The binder, a small protein with two helices, covers a patch of β-strands, loops and a neighbouring helix on the potassium transporter TrkA from Thermoprotei. The patch has a hydrophobic centre and a charged rim. Nothing here is measured: every structure and effect is a prediction.

Target: MRILIIGGGSVTYELLSTISKHKELKKHDIAVVEINPRRAEEISKAFDVTVVNGDATDISLFESQATSSINLSDFDVVIALTDRDEVNVFVLTLAKHYGVNLRMARVKSSKIADMLVKLDLGIPVIVPSVIGNIFRTYLDTLTEPKILGEVGEYKIYGIVLTSTDKATNKKVEELQLPEDVKIMFMFNGVEFTIPSKEDVLKEGTLLYVLAKEASVEDITKIFKG

Starting binder: MSEKEDEIVDKAKKRFEKKKKIFEKEFKGIDDFETYRLMYLLSILLDEIERLLKELKEEEKKQ

In silico complex, binder last:
């Protein structure tokens, strides 16, 4: 398939990174339009895709067949991944006019997502921000540990340390964790890391804890008290 | 946990660190690097958690 992506931001980088790892997806012919010339160059260097430095809100980018940088009718798929819902709606509107059959857009607003469906402009993909996801995890785990995933008897708990928690200001080794409880990852507000025995668990740290059979109550007693 | 389960856990941690190091090397200097870094790292962390849980269950069945 011939795929046009509008926008070269972080969502596009994630998508292109995923595509580059999958043999079936790598056979597609991909073009990216990016307004920032430095970002356009960085994408061209990072991925085996065609990159056009242009403004997707400038209709002349898509209009002229003889002098156009992008001919929308050449594409099977258009994916609008800019940070601005209004730009993404504009792109899908043009793509529909030029007969592009598969049209998709990143949207932040559920109201705009509903509009895309009602007007048959394309498929909305609501992508929660990474920051909003982290905040939701913090809010969900402030008072008690939460199961973030489980298969069989194995669970991953999310735990946010507060100033009064039993584990706060202790080294990992001082916790004397049961054999079947392991701290896998932590987030300190800046970075995701793997804790070492010597690491001190500070207030505000989000812990990802693997447990075999341990309940929320068991984990709460170990980490919060 | 058994020695085999500990090995699965250690491998998951090592895969996460390897992917993190590769990403930071390959994408250093792009615009919005910190935002994309957090998006990518959260994504691979969640993928490694899912893989870890499946591998631990499969190892439990063997024992």
């Amino acid at each position: 398939m011939r795929i046009l992506i509008i926008g070269g931001g972080s969502v596009t980088y994630e998508l292109l990174s995923t595509i580059s790892k999958h043999k079936e997806l790598k056979k597609h012919d991909i073009a990216v339009v990016e307004i920032n010339p430095r970002r356009a160059e960085e994408i061209s260097k990072a991925f085996d895709v065609t990159v056009v430095n242009g403004d997707a809100t400038d209709i002349s980018l898509f209009e002229s067949q003889a002098t156009s940088s992008i001919n929308l009718s050449d594409f099977d798929v258009v994916i609008a991944l800019t940070d601005r819902d209004e730009v993404n709606v504009f792109v899908l509107t043009l793509a529909k006019h030029y007969g592009v059959n598969l049209r998709m857009a990143r949207v932040k607003s559920s109201k705009i997502a509903d509009m895309l469906v009602k007007l048959d402009l394309g498929i909305p993909v609501i992508v929660p921000s990474v920051i909003g996801n982290i905040f939701r995890t913090y809010l969900d785990t402030l008072t008690e540990p939460k199961i973030l995933g489980e298969v069989g008897e194995y669970k991953i708990y999310g735990i946010v340390l507060t100033s009064t928690d039993k584990a706060t200001n202790k080294k990992v080794e001082e916790l004397q964790l049961p054999e079947d409880v392991k701290i896998m990852f932590m987030f300190n507000g800046v970075e995701f890391t793997i804790p070492s025995k010597e690491d001190v668990l500070k207030e505000g740290t989000l812990l990802y804890v693997l447990a075999k059979e341990a309940s929320v109550e068991d984990i709460t007693k170990i980490f919060k008290g | 946990m058994s020695e085999k389960e500990d090995e699965i856990v250690d491998k998951a941690k090592k895969r996460f660190e390897k992917k993190k190091k590769i990403f930071e090397k390959e994408f250093k200097g792009i615009d919005d690097f910190e935002t994309y870094r957090l998006m990518y790292l959260l994504s691979i962390l969640l993928d490694e958690i899912e893989r870890l849980l499946k591998e631990l269950k499969e190892e439990e069945k063997k024992q």

Substitutions are always in the binder, and residues numbered above 63 are always the target's. Each round is compared with the parent sequence, the best design so far.

Problem: What happens to predicted binding with E5S + I30S + L52A?

Solution: It goes down. The model cannot place the variant reliably, so its contacts are unknown. Serine probably cannot match E5 (helix 1), which hydrogen-bonds to Y154 and pairs with K212. Alanine shortens L52 (helix 2), which rests on M184 and L210. Loop residue I30 has no lasting contact.

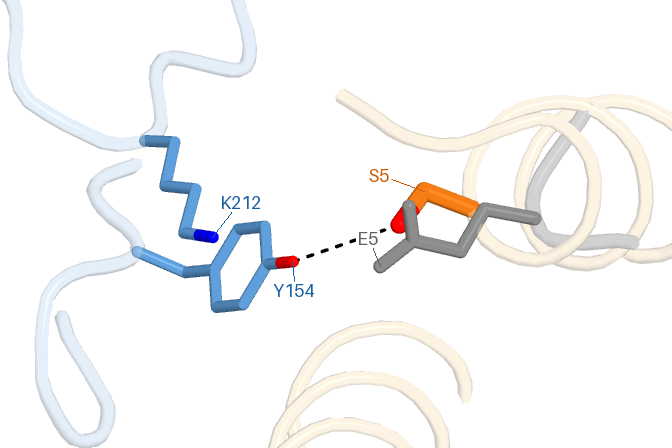
E5S beside target Y154 and K212, with the old side chain gray, the new one orange and target residues blue. Each close-up shows one of several predicted models, with close polar atoms joined by dashes; only those that persist from model to model count as bonds in the text.

Problem: Is E5A + F16Y + L53P predicted to weaken the interaction?

Solution: Yes, and the pose becomes uncertain. Alanine removes E5's charge, and tyrosine adds a hydroxyl where F16 (helix 1) meets F185, F192 and I194. Proline may distort helix 2 where L53 lies against V151, Y154 and I156.

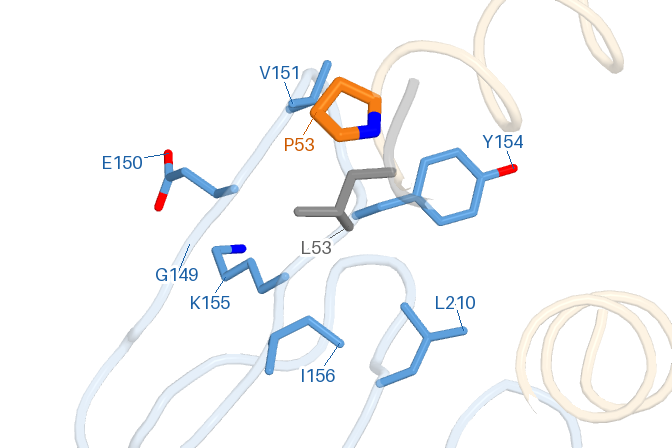
L53P, overlaid on the parent pose, near target V151, Y154 and I156.

Problem: Can K13M + F16L + L38F out-bind the parent sequence in the model?

Solution: No, it falls short, with no dependable placement. In helix 1, K13 hydrogen-bonds to the I183 backbone, which methionine's side chain cannot do, and F16 loses its ring. Phenylalanine may crowd the spot where L38 (helix 2) meets F187 and F192.

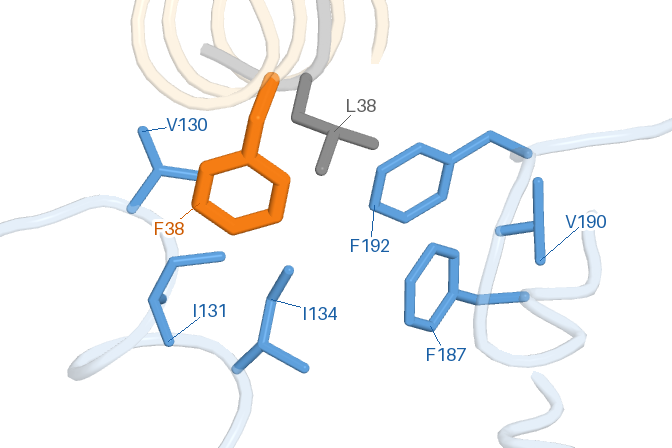
L38F, overlaid on the parent pose, near target F187 and F192.

Problem: Is V9Y + K20H + D32E likely to make the binder stickier?

Solution: No, likely less sticky, and its position is unresolved. Tyrosine may be too large where V9 (helix 1) touches K182 and M184. Histidine, short and mostly neutral, probably forfeits K20's salt bridge to E191 and hydrogen bond to the F192 backbone. D32 sits in a loop without steady contacts.

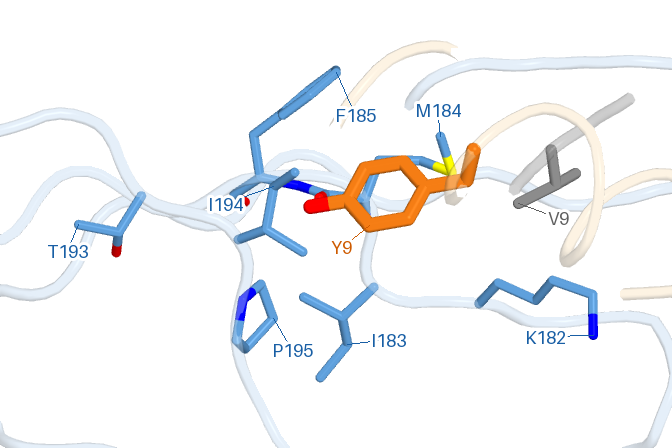
V9Y, overlaid on the parent pose, near target K182 and M184.

Problem: Is L52Q + L53V predicted to be a poorer binder?

Solution: Yes, poorer, without a trustworthy pose. Glutamine brings polarity to the hydrophobic contact with M184 and L210. Valine, shorter and less suited to helices, may underfill the space by Y154 and I156.

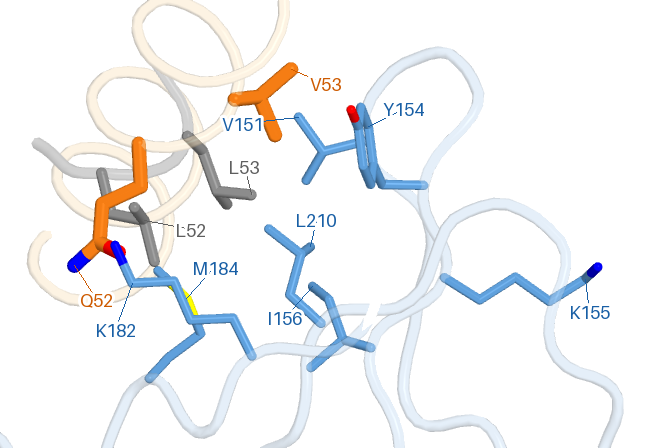
L52Q + L53V near target Y154, I156, M184 and L210.

Problem: Rate the predicted effect of K13Q + Y36R + R37K: helps, hurts or neutral?

Solution: Neutral, so the parent sequence stays. Q13 still touches M184 and I194, and its backbone hydrogen bond moves from I183 to M184. In helix 2, K37 preserves R37's salt bridge to E191, while R36 only grazes target S10, where Y36 had no steady partner.

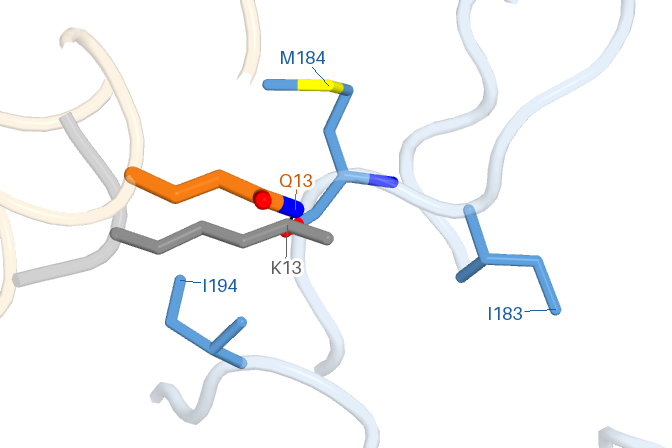
K13Q beside target I183, M184 and I194.

Problem: What happens to predicted binding with D31L + L45A + E60D?

Solution: It drops, and no clear pose emerges. Alanine probably leaves a hollow where L45 (helix 2) meets F185, F192 and Y208. Aspartate shortens E60, which lies by Y154, yet keeps a negative charge near E153. Loop residue D31 has no regular partner.

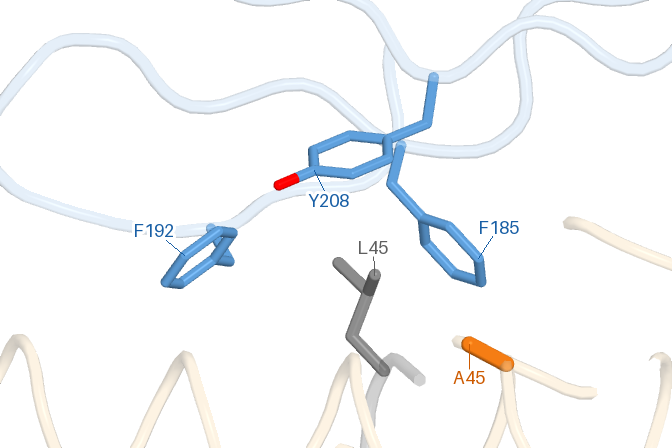
L45A, overlaid on the parent pose, near target F185, F192 and Y208.

Problem: Is E17Q + L53H expected to weaken the interaction?

Solution: Yes, and the placement is unreliable. E17 (helix 1) touches I194, and glutamine keeps its size. Histidine's polar ring seems the likelier problem among V151, Y154 and I156, though neither substitution is tested alone.

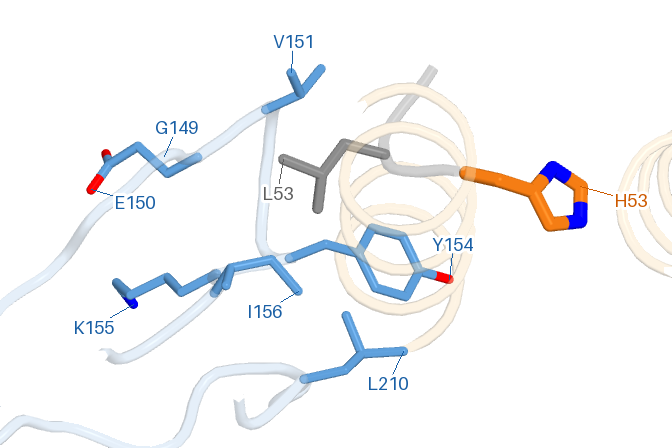
L53H, overlaid on the parent pose, near target V151, Y154 and I156.

Problem: Can L42Y + L45M out-bind the parent sequence in the model?

Solution: Yes, by a wide margin, and both are carried forward. In helix 2, Y42 keeps leucine's contacts with V130 and F192 and also reaches N133 and I134 on the target helix. M45 retains F185, F192 and Y208, its flexible chain perhaps fitting their rings better. The credit belongs to the pair.

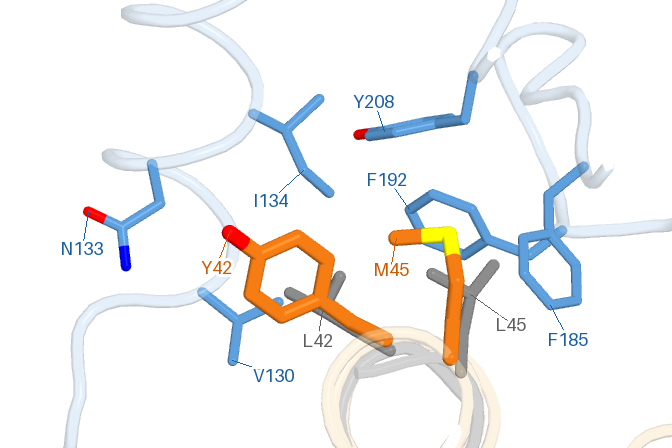
L42Y + L45M among target V130, N133, I134, F185, F192 and Y208.

Problem: Is D6N + M39I + Y42L likely to make the binder stickier?

Solution: No, likely far less sticky, with no credible pose. Asparagine removes the charge pairing D6 (helix 1) with K182. Isoleucine adds branching where M39 (helix 2) meets V130, and leucine presumably surrenders tyrosine's reach to N133 and I134.

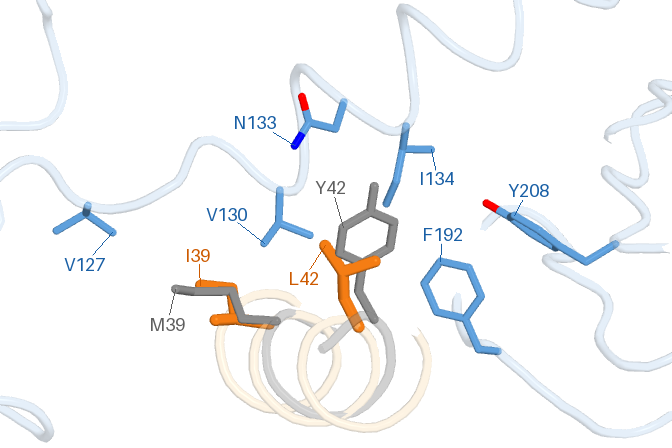
Y42L + M39I, overlaid on the parent pose, near target V130, N133 and I134.

Problem: Is K13Q + L41T + K57D predicted to be a poorer binder?

Solution: No, a better one, and it becomes the parent sequence. Q13 hydrogen-bonds to the backbones of both I183 and M184, as an amide that donates and accepts can. In helix 2, T41 and D57 keep their predecessors' contacts with F192 and V151. Binder E60 gains a salt bridge to K212 and binder D31 touches target T18, while M1 and E5 lose some packing. K13Q also appeared in a neutral round, so it cannot claim the gain alone.

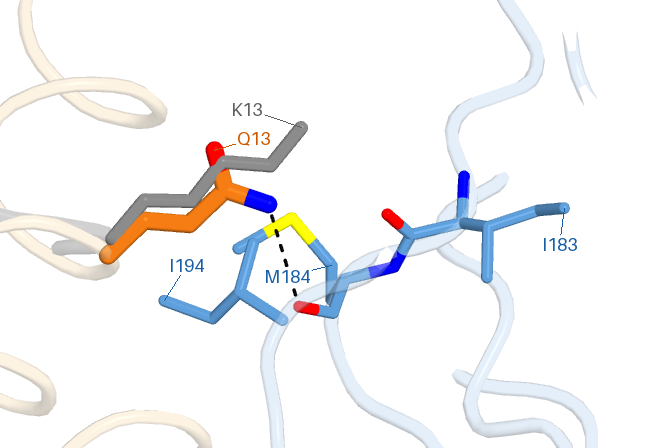
K13Q near target I183, M184 and I194, with the old binder overlaid on the new pose.

Problem: Rate the predicted effect of V9W + M45V: helps, hurts or neutral?

Solution: Hurts, badly. W9 keeps K182 but trades M184 for L210, and Q13 also stops packing against M184, suggesting that the large ring disturbs this stretch. V45 touches the same three aromatics as methionine but may fill the space poorly.

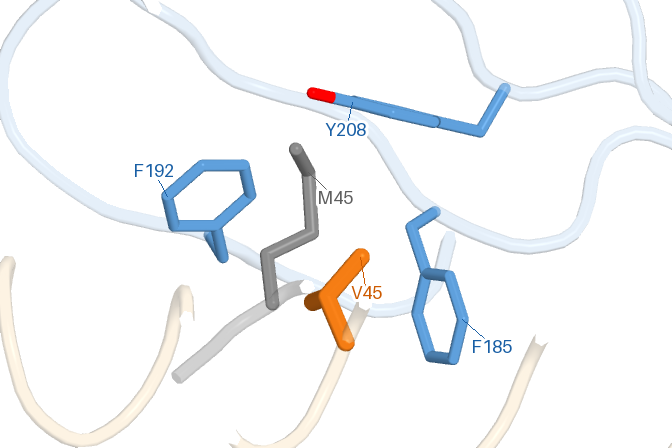
M45V beside target F185, F192 and Y208.

Problem: What happens to predicted binding with M39I + L52W?

Solution: It falls sharply. I39 keeps methionine's contacts with V127 and V130. W52 adds I156 and L210 to M184, but the D6–K182 salt bridge and the L53–G149 contact disappear. Tryptophan may be too bulky despite touching more residues.

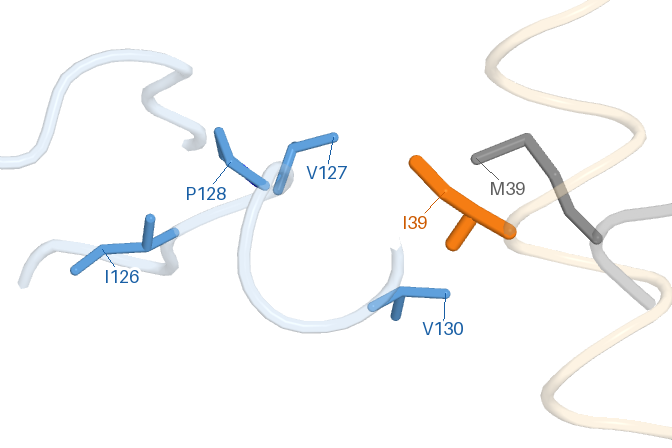
M39I beside target V127 and V130.

Problem: Is R37A + L38R + E50K predicted to weaken the interaction?

Solution: Yes, greatly. A37 loses the salt bridge to E191. R38 abandons leucine's contacts with I134, F187 and F192 and touches only V190, probably because a charge suits that hydrophobic cluster poorly. Position 50 (helix 2) makes no steady contact either way.

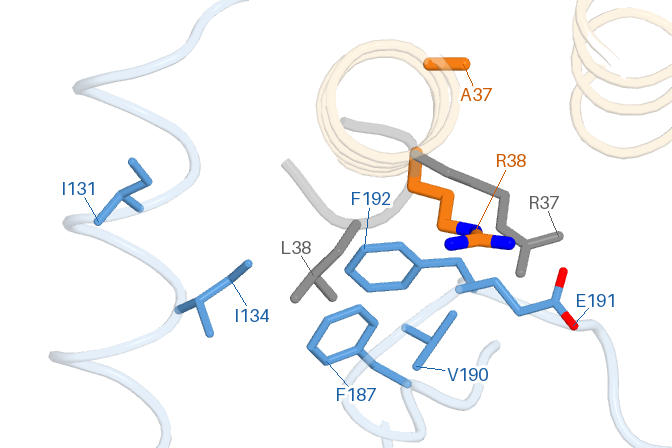
R37A + L38R near target I134, F187, V190, E191 and F192.

Problem: Can Y42I + D47N out-bind the parent sequence in the model?

Solution: No, it falls short. I42 keeps V130, I134 and F192 but misses N133. Nearby, L38 swaps I134 for I131 and M39 loses V130, suggesting that the ring helps seat helix 2. N47, on that helix, merely brushes S110, K111 and D114, much as aspartate brushed D114.

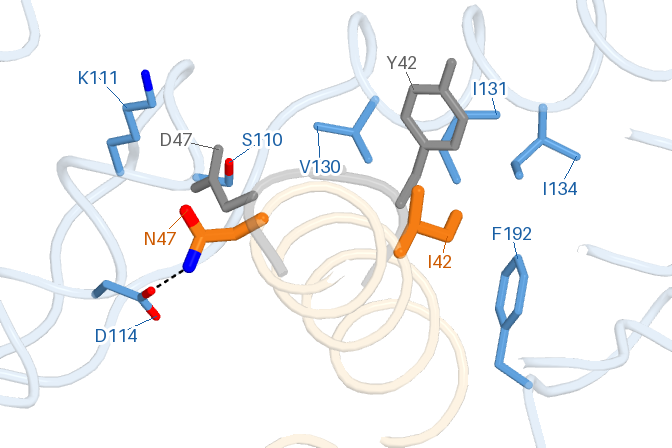
Y42I + D47N near target S110, K111, D114, V130, I134 and F192.

Problem: Is V9I + M39E + K54I likely to make the binder stickier?

Solution: Yes, likely stickier, and all three are kept. I9 adds L210 to K182 and M184, a modest extension that seems to fit. E39 holds V130 but loses V127, and I54 (helix 2) skims V151 as lysine did. The pose also shifts, so these contacts only partly explain the gain.

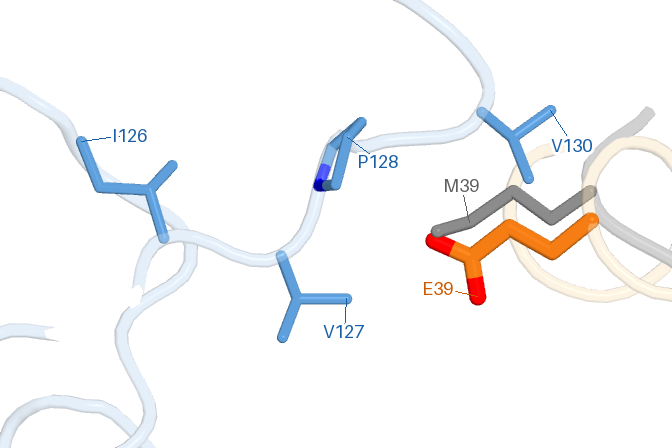
M39E beside target V127 and V130.

Problem: Is Q13R + F16Y + Y42E predicted to be a poorer binder?

Solution: Yes, poorer. R13 hydrogen-bonds to the I183 backbone instead of M184's. Y16 gains a hydrogen bond to the F192 backbone but loses T193. E42 loses N133 and I134 and puts a charge by V130 and F192, which may outweigh the new bond.

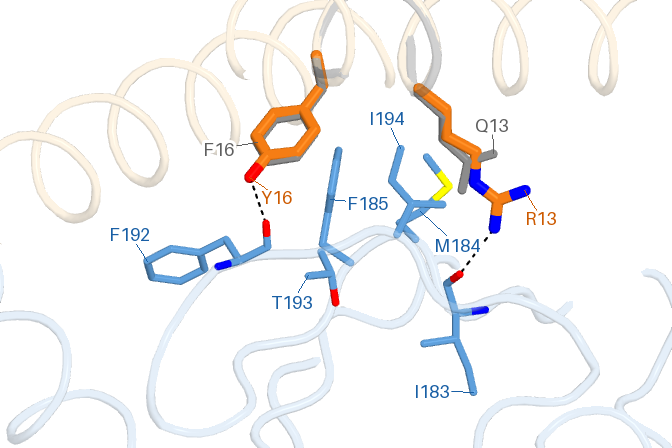
F16Y + Q13R near target I183, M184, F192 and T193, with the old binder overlaid on the new pose.

The best design carries V9I + K13Q + M39E + L41T + L42Y + L45M + K54I + K57D. It is predicted to bind far better than the starting binder, with a confidently modelled interface.

Final binder: MSEKEDEIIDKAQKRFEKKKKIFEKEFKGIDDFETYRLEYTYSIMLDEIERLLIELDEEEKKQ

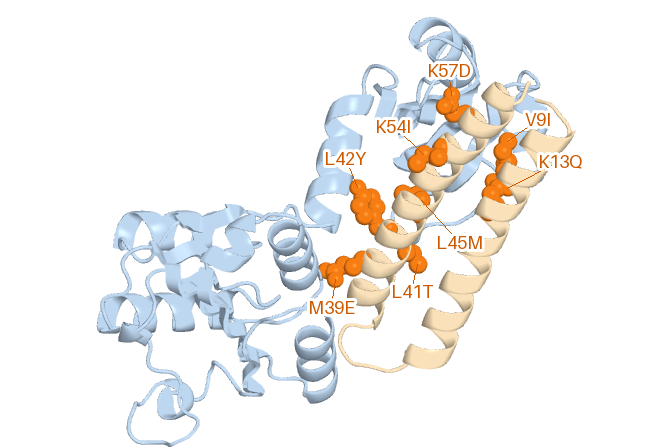
The final complex, with the target pale blue, the binder pale orange and side chains that differ from the start as orange spheres.

Because substitutions come in groups, preferences at single positions are inferences. The predictions favor a well-fitted hydrophobic centre: binder F16, L38 and M45 around target F192, with Y42 reaching the target helix. Along the strands they favor medium aliphatic side chains, with I9 and L52 on M184 and L210, and I49 and L53 on I156. At the rim they favor Q13 bonding to the target backbone, positive K20 and R37 facing E191, and negative E5 and E60 near K212.

The predictions argue against large rings at binder positions 9 and 52, short side chains at 45, charge at 38, and replacing Y42, L52 or L53.